# Substitutions in a minibinder against a DNA-binding protein

The target is a DNA-binding protein, or one domain of it: MGKNLDIEKSDLPEKLAKPALRALTGAGIFRLDQLSKLSEAEILKLHGMGPKAVEQIREALAAKGLSFAD

The starting minibinder: PRRPGMSDEEILEEIIIEIADQLPPEYYDIINLLYEDYWENREEARRRGLSLEEQVEEALARIAGRYPPRMVRAMRRALRRGLRQ

Backbone model:
């Protein structure tokens, strides 16, 4: 029954401020590979997301060989 | 108000959520950078014995040059208000 608890296996950056983290998890985003299917513009529209938070995510994606979608 | 037993990190996270809910969206960037700066320096701060207030003031001072002075002043006021609770 652990298959529905993606939050417990989150690989989102620890340095991400809580408002930005809340924006992602509230939209059902708990892992970086989910983010690679979304554009930067889509993420920046979330309430609590600013350019710095998008930068932090971009860096984390790059560290895993991933990138935002177009 | 802050509850007994909360860690410094938990306290700052509560304050940051409150600030993000109360200030205009243009403040999201300085909020995010402040938390990153705090996070990256927390081990050094622990070695120095810094209080949470001292850590937050130093973090804000380190990033202040990237933002208009009025924004830094508003952030400083909001942070100090949150720390007093």
């Amino acid at each position: 029954m652990g298959k529905n608890l993606d939050i417990e296996k989150s690989d989102l950056p620890e340095k991400l401020a809580k408002p930005a983290l809340r924006a992602l998890t509230g939209a059902g985003i708990f892992r970086l590979d989910q983010l690679s299917k979304l554009s930067e513009a889509e993420i920046l529209k979330l309430h609590g997301m600013g350019p710095k938070a998008v930068e932090q995510i971009r860096e984390a994606l790059a560290a895993k060989g991933l990138s935002f979608a177009d | 108000p802050r509850r007994p037993g909360m860690s410094d990190e938990e306290i700052l996270e509560e304050i940051i959520i409150e600030i993000a809910d109360q200030l205009p969206p243009e403040y999201y960037d300085i909020i995010n950078l402040l938390y990153e700066d705090y996070w990256e320096n927390r081990e050094e701060a622990r070695r120095r014995g810094l209080s949470l207030e001292e850590q937050v003031e130093e973090a804000l001072a380190r990033i202040a040059g990237r933002y208009p002075p009025r924004m830094v002043r508003a952030m400083r006021r909001a942070l100090r208000r949150g720390l007093r609770q």

Every structure and binding effect described here is computed rather than measured.

## The first helix beside target Lys18

Binder Glu13 rests against target Lys18 and forms a salt bridge with it. Does changing Glu13 to Asp make a better or a worse binder?

A better one, by prediction, and this variant becomes the incumbent, the design on which further substitutions are made. Asp13 keeps both the packing and the salt bridge with a shorter side chain, so the contacts alone do not explain the gain.

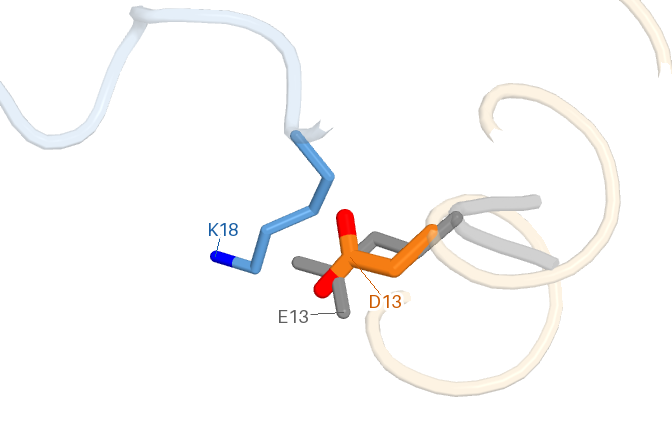
Glu13 to Asp, with the old side chain in gray, the new one in orange and target Lys18 in blue. Each close-up shows one of several predicted models, with close polar atoms joined by dashes; a bond that most other predictions lack is treated as absent in the text.

## Along the second helix

Binder Tyr35 lies across target Lys15, Leu16 and Ala17. Does Tyr35 to Gln bring stronger predicted binding than the incumbent's?

No, predicted binding weakens greatly, and Tyr35 stays. No reliable bound arrangement emerges. Glutamine probably cannot replace the broad surface that the ring lays over this target loop.

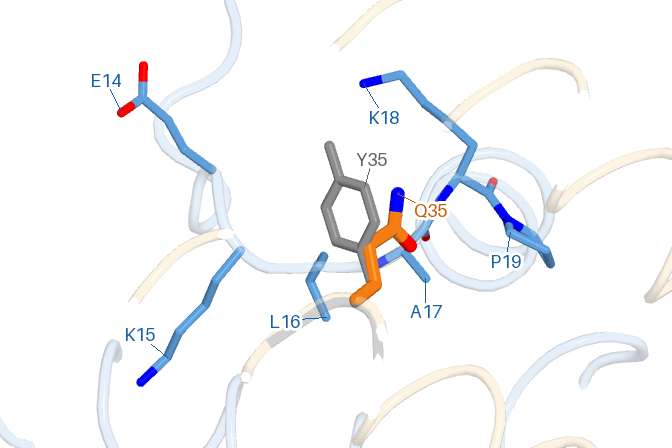
Tyr35 to Gln, overlaid on the incumbent's pose, beside target Glu14 through Pro19.

Binder Ile31 has no consistent contact with the target. Does Ile31 to Tyr make this a weaker binder?

Yes, it is predicted to be far weaker, and its placement on the target becomes uncertain. A position without steady contacts can still be short of room, and the large ring may crowd its neighbours.

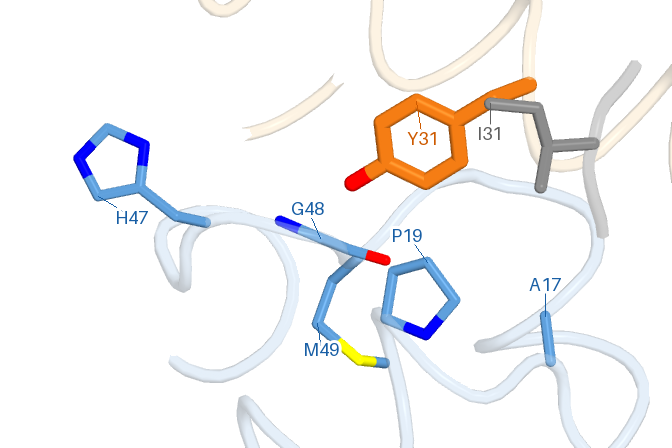
Ile31 to Tyr, with target Ala17, Pro19 and His47 through Met49.

Binder Leu33 leans on target Lys52. Does Leu33 to Lys make a better binder?

No, the prediction is a much worse one, with no trustworthy pose. Leucine can cover the hydrocarbon stem of target Lys52, whereas another lysine brings a positive charge that probably repels it.

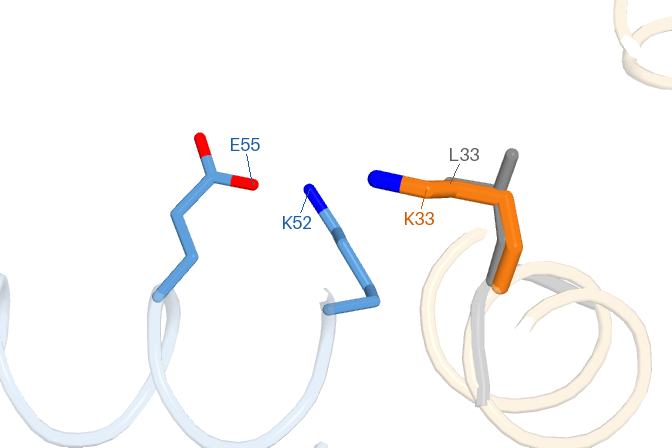
Leu33 to Lys, overlaid on the incumbent's pose, with target Lys52 and Glu55.

Binder Asn32 also sits against target Lys52. Is Asn32 to Arg expected to increase affinity?

No, a large decrease is expected. The variant cannot be placed with confidence, but arginine's length and its positive charge beside target Lys52 are both plausible causes.

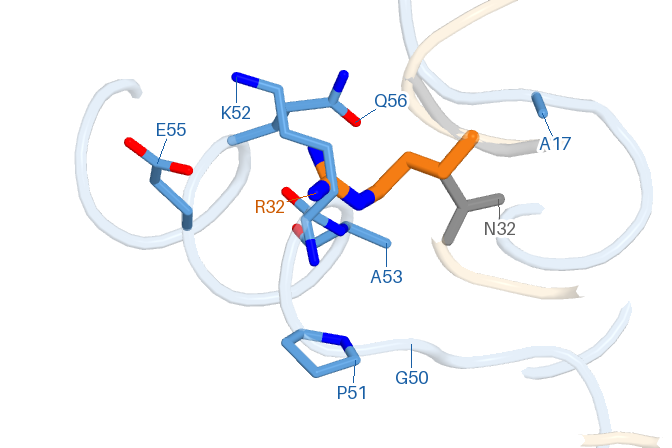
Asn32 to Arg, overlaid on the incumbent's pose, near target Gly50 through Ala53.

Binder Tyr28 hydrogen-bonds to target His47 and lies along the loop from His47 to Met49. Does Tyr28 to Gln favour or disfavour binding?

It disfavours predicted binding and leaves the pose in doubt. Glutamine can form hydrogen bonds too, so the loss suggests that the ring's reach and flat surface matter here.

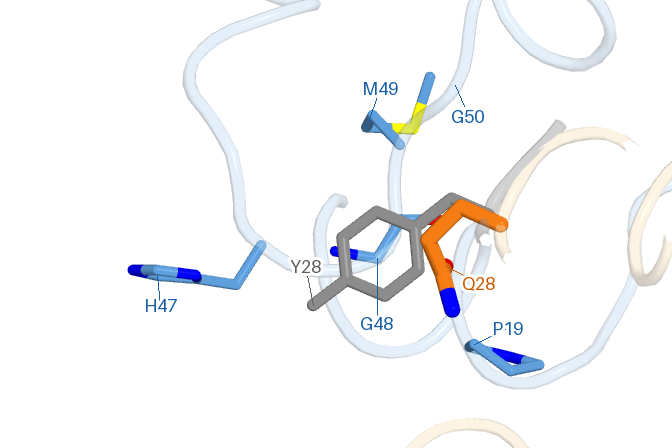
Tyr28 to Gln, with target Pro19 and His47 through Gly50.

## Around target Pro19 and the flanking lysines

Binder Ala20, on the first helix, touches target Pro19, while binder Leu33 meets target Lys52. Do Ala20 to Ile and Leu33 to Phe together give a better or a worse binder?

A far worse one is predicted, with no dependable model of the complex. Added bulk may hold the helices off the target, although neither substitution can be blamed individually.

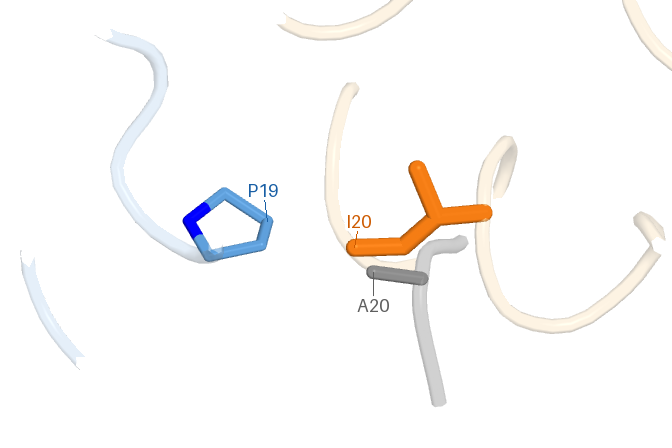
Ala20 to Ile, overlaid on the incumbent's pose, beside target Pro19.

Binder Ile31 still lacks a steady target partner. Does Ile31 to Met bring stronger modelled binding than the incumbent's?

No, modelled binding weakens, even though Met31 reaches target Pro19. A new contact need not be a gain. Isoleucine's shape may fit here better than either flexible methionine or bulky tyrosine.

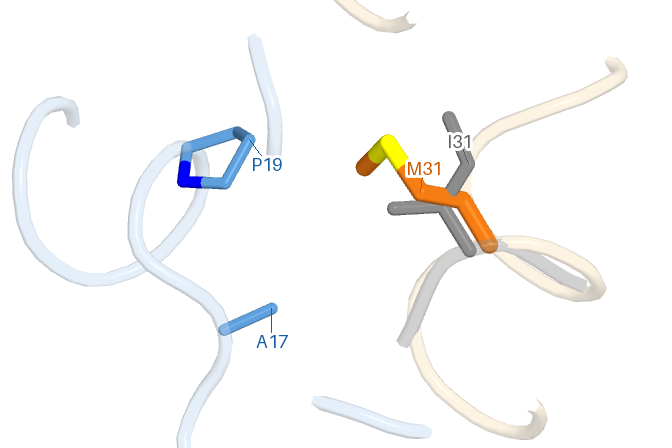
Ile31 to Met, with target Ala17 and Pro19.

Binder Glu36, on the second helix, packs against and forms salt bridges with target Lys15 and Lys52. It also hydrogen-bonds to target Gln56 and sits near the like charge of target Glu59. Does Glu36 to Asn make a weaker binder?

Yes, weaker by prediction. Asn36 keeps the packing against Lys52 and the bond to Gln56, but loses the salt bridges and the contact with Lys15. Binder Trp39 also parts from target Glu14, and binder Glu40 from target Lys15. These losses apparently outweigh any relief from repulsion.

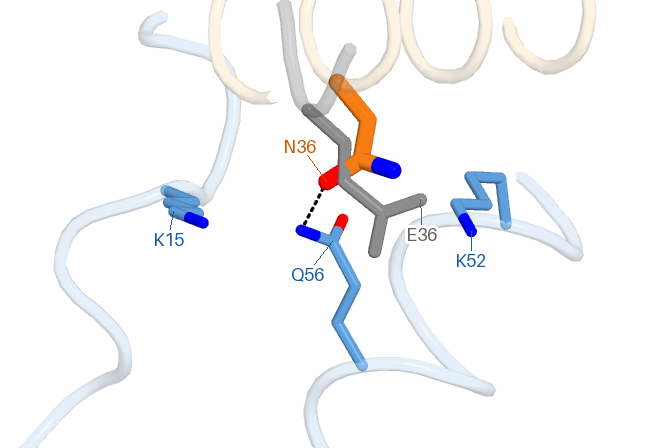
Glu36 to Asn, with target Lys15, Lys52 and Gln56.

Binder Ile17, on the first helix, nestles among target Lys18, Pro19 and Arg22. Does Ile17 to Glu improve the binder?

No, it is predicted to be worse. Glu17 touches only Lys18. Elsewhere, binder Tyr28 loses target Met49, and binder Glu36 loses its packing against target Lys52 and its bond to Gln56. Despite the positive charges nearby, this spot seems to need nonpolar packing, which may help seat both helices.

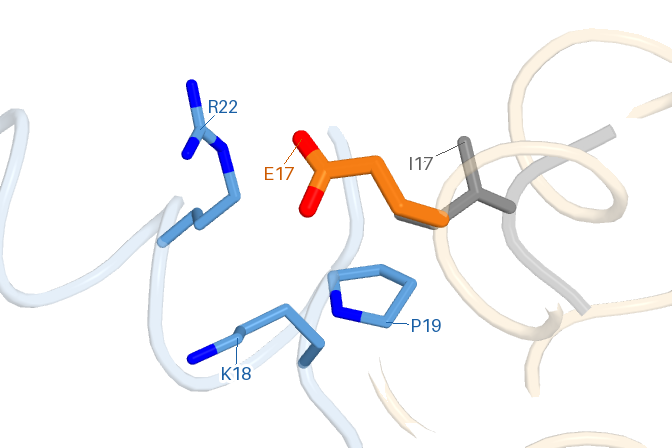
Ile17 to Glu, with target Lys18, Pro19 and Arg22.

On the second helix, binder Ile31 makes no lasting target contact, and binder Glu40 forms a salt bridge with target Lys15. Are Ile31 to Val and Glu40 to Gln together expected to raise affinity?

No, a decrease is expected. Val31 only grazes target Pro19, and neutral Gln40 has no steady partner. The missing salt bridge, the smaller side chain at position 31, or both could be responsible.

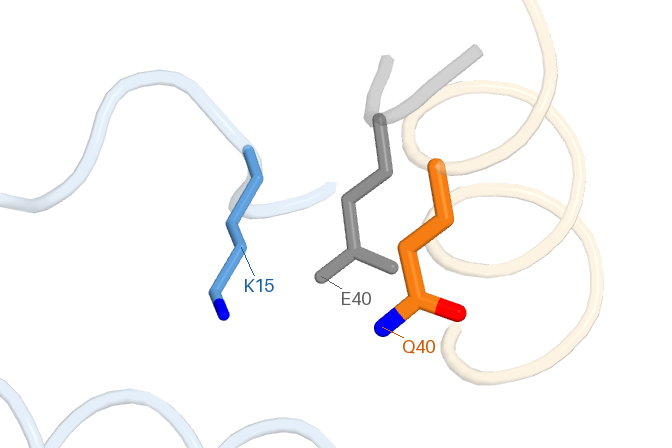
Glu40 to Gln, beside target Lys15.

Binder Ala20 sits against target Pro19, and binder Glu40 pairs with target Lys15. Does combining Ala20 to Leu with Glu40 to Gly favour or disfavour binding?

It strongly disfavours computed binding, and no convincing pose is found. Leucine may be too large beside the proline, while glycine removes a charge and tends to loosen helices. The trial does not separate these effects.

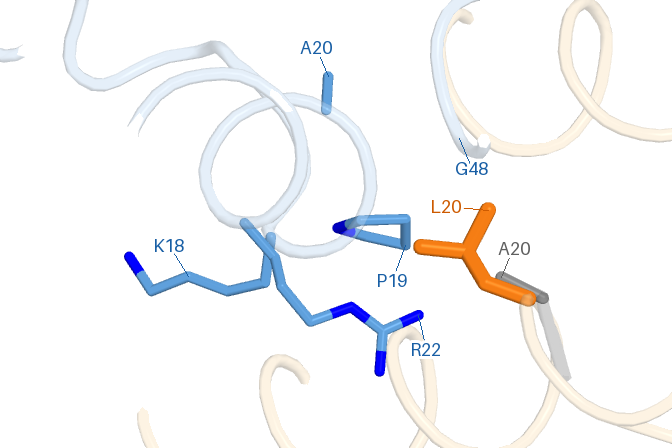
Ala20 to Leu, overlaid on the incumbent's pose, near target Lys18, Pro19 and Arg22.

Binder Asn32 touches target Lys52, and binder Glu36 engages target Lys15, Lys52 and Gln56. Would Asn32 to Asp with Glu36 to Phe make a better or a worse binder?

Neither: predicted binding stays comparable, and the incumbent is kept. Asp32 packs against target Lys52 and Ala53 and hydrogen-bonds to the Ala53 backbone. Phe36 gives up the salt bridges and hydrogen bond but lies against target Lys15, Lys52 and Gln56. The new contacts at either position may offset the lost ones.

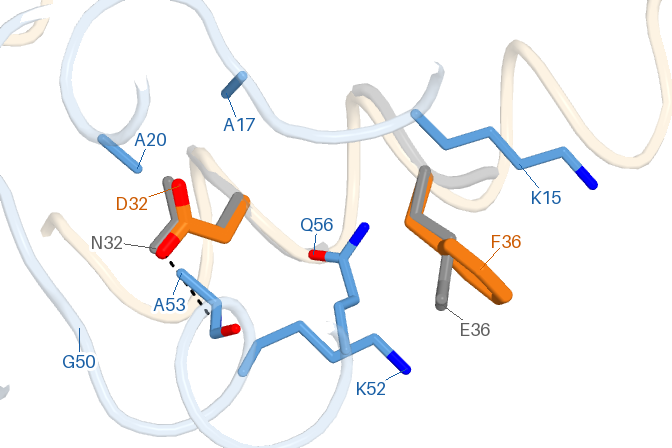
Asn32 to Asp and Glu36 to Phe, with target residues including Lys15, Lys52, Ala53 and Gln56.

## The edge at target Arg22 and His47

Binder Asp21, on the first helix, forms a salt bridge with target Arg22. Does Asp21 to Gln bring stronger predicted binding than the incumbent's?

No, predicted binding weakens. Gln21 holds no steady contact, and binder Ile17 slips from target Pro19. The salt bridge probably helps position this helix.

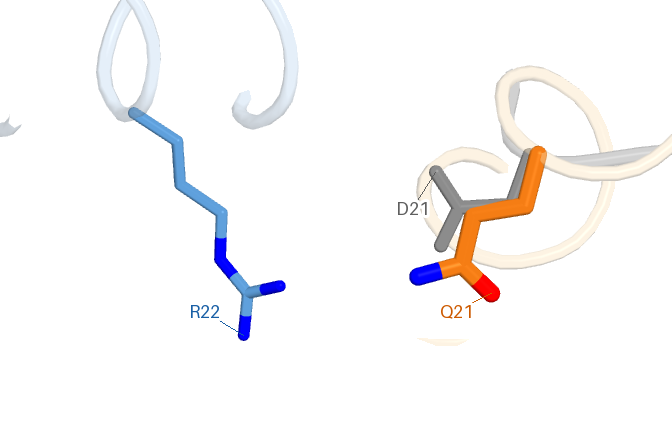
Asp21 to Gln, beside target Arg22.

Binder Glu14 has no regular target contact, while Asp21 on the same helix pairs with target Arg22. Do Glu14 to Asp and Asp21 to Glu together make a weaker binder?

Yes, far weaker in the prediction, with no reliable placement. Both substitutions preserve charge, so geometry is the likelier cause. Glu21 may be too long for its site, or Asp14 may destabilise the helix.

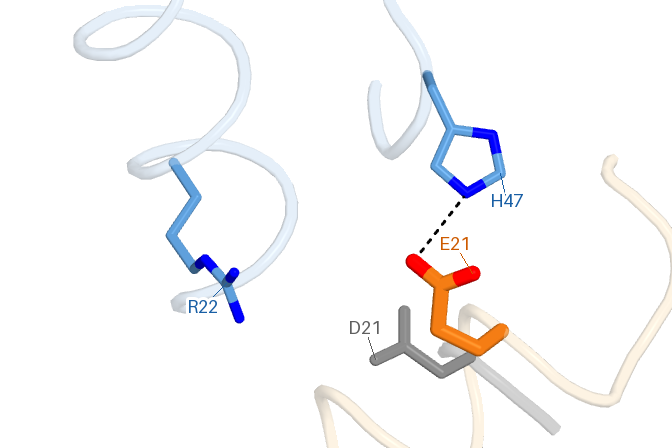
Asp21 to Glu, with target Arg22 and His47.

Binder Tyr28 covers target His47 through Met49, and binder Glu40 bridges to target Lys15. Do Tyr28 to Glu and Glu40 to Asp make a better binder?

No, a much worse one is predicted, and its pose is unresolved. Losing the ring probably hurts, as it appears to with glutamine, but the new charge at position 28 and the shorter reach of Asp40 may also contribute.

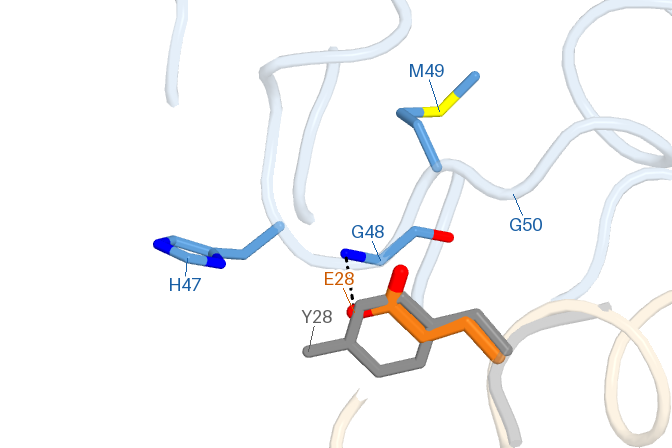
Tyr28 to Glu, with target His47 through Gly50.

## The fourth helix and the contacts with target Glu14 through Pro19

Binder Ala74 lies on the fourth helix, away from the target. Is Ala74 to Arg expected to increase affinity?

Yes, an increase is expected, and Arg74 joins Asp13 in the incumbent. Arginine makes no steady target contact either, so the interface does not explain the result. An indirect effect on the binder's fold is possible.

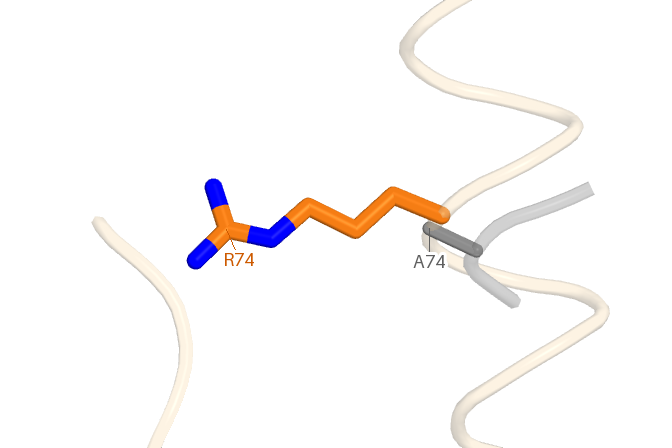
Ala74 to Arg, with no target residue near enough to be drawn.

Binder Ile16, on the first helix, touches target Pro19, and binder Trp39, on the second, rests on target Glu14 and Lys15. Do Ile16 to Leu and Trp39 to Phe together favour or disfavour binding?

They strongly favour predicted binding, and both enter the incumbent. Leu16 and Phe39 keep their predecessors' partners. Binder Asp21 gains a hydrogen bond to target His47 and binder Ile31 now packs against target Pro19, while binder Asp13 loses its salt bridge to target Lys18 but stays in contact. The reshaped nonpolar side chains may let the helices settle more snugly, though neither can be credited alone.

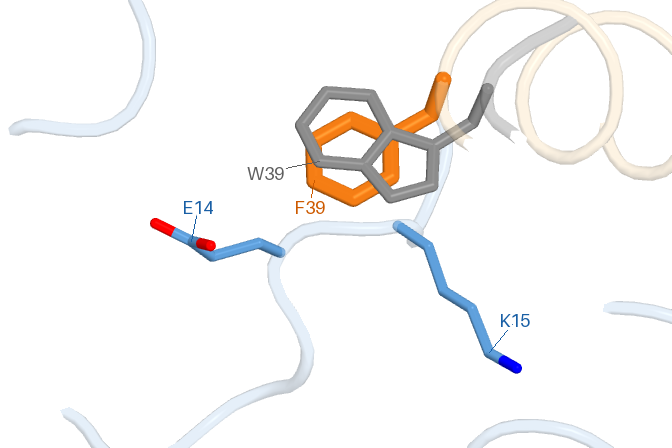
Trp39 to Phe, with target Glu14 and Lys15.

## The interface as a whole

The best design carries Glu13 to Asp, Ile16 to Leu, Trp39 to Phe and Ala74 to Arg. It is predicted to bind far better than the start, with a confidently modelled interface.

Its sequence: PRRPGMSDEEILDEILIEIADQLPPEYYDIINLLYEDYFENREEARRRGLSLEEQVEEALARIAGRYPPRMVRRMRRALRRGLRQ

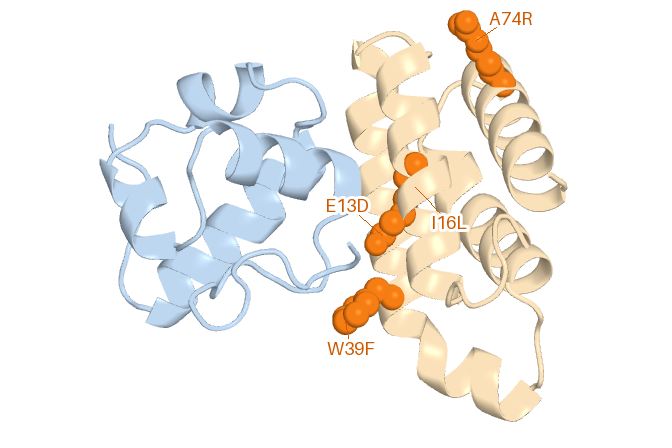
The final complex, with the target in pale blue, the binder in pale orange and the side chains that differ from the start as orange spheres.

The predictions favour a binder that surrounds target Pro19 with closely fitted nonpolar side chains: Leu16, Ile17, a small Ala20 and Ile31. They also favour aromatic rings on the target's loops, with binder Tyr28 over His47 through Met49, binder Tyr35 over Lys15 through Ala17, and binder Phe39 against Glu14 and Lys15.

Acidic side chains suit the surrounding basic residues: binder Asp13 beside target Lys18, binder Asp21 at target Arg22, and binder Glu36 between target Lys15 and Lys52. Binder Phe36 is a comparable alternative when paired with Asp32. Target Lys52 is also held by binder Asp29, which bonds to its backbone, a compact Asn32 and a nonpolar Leu33.

The predictions argue against positive side chains at binder positions 32 and 33, losing the rings at 28 and 35, a charge at 17, neutralising 21, and replacing Ile31 with Tyr or Met. Extra bulk at 20 also looks risky, although it is tried only alongside other substitutions.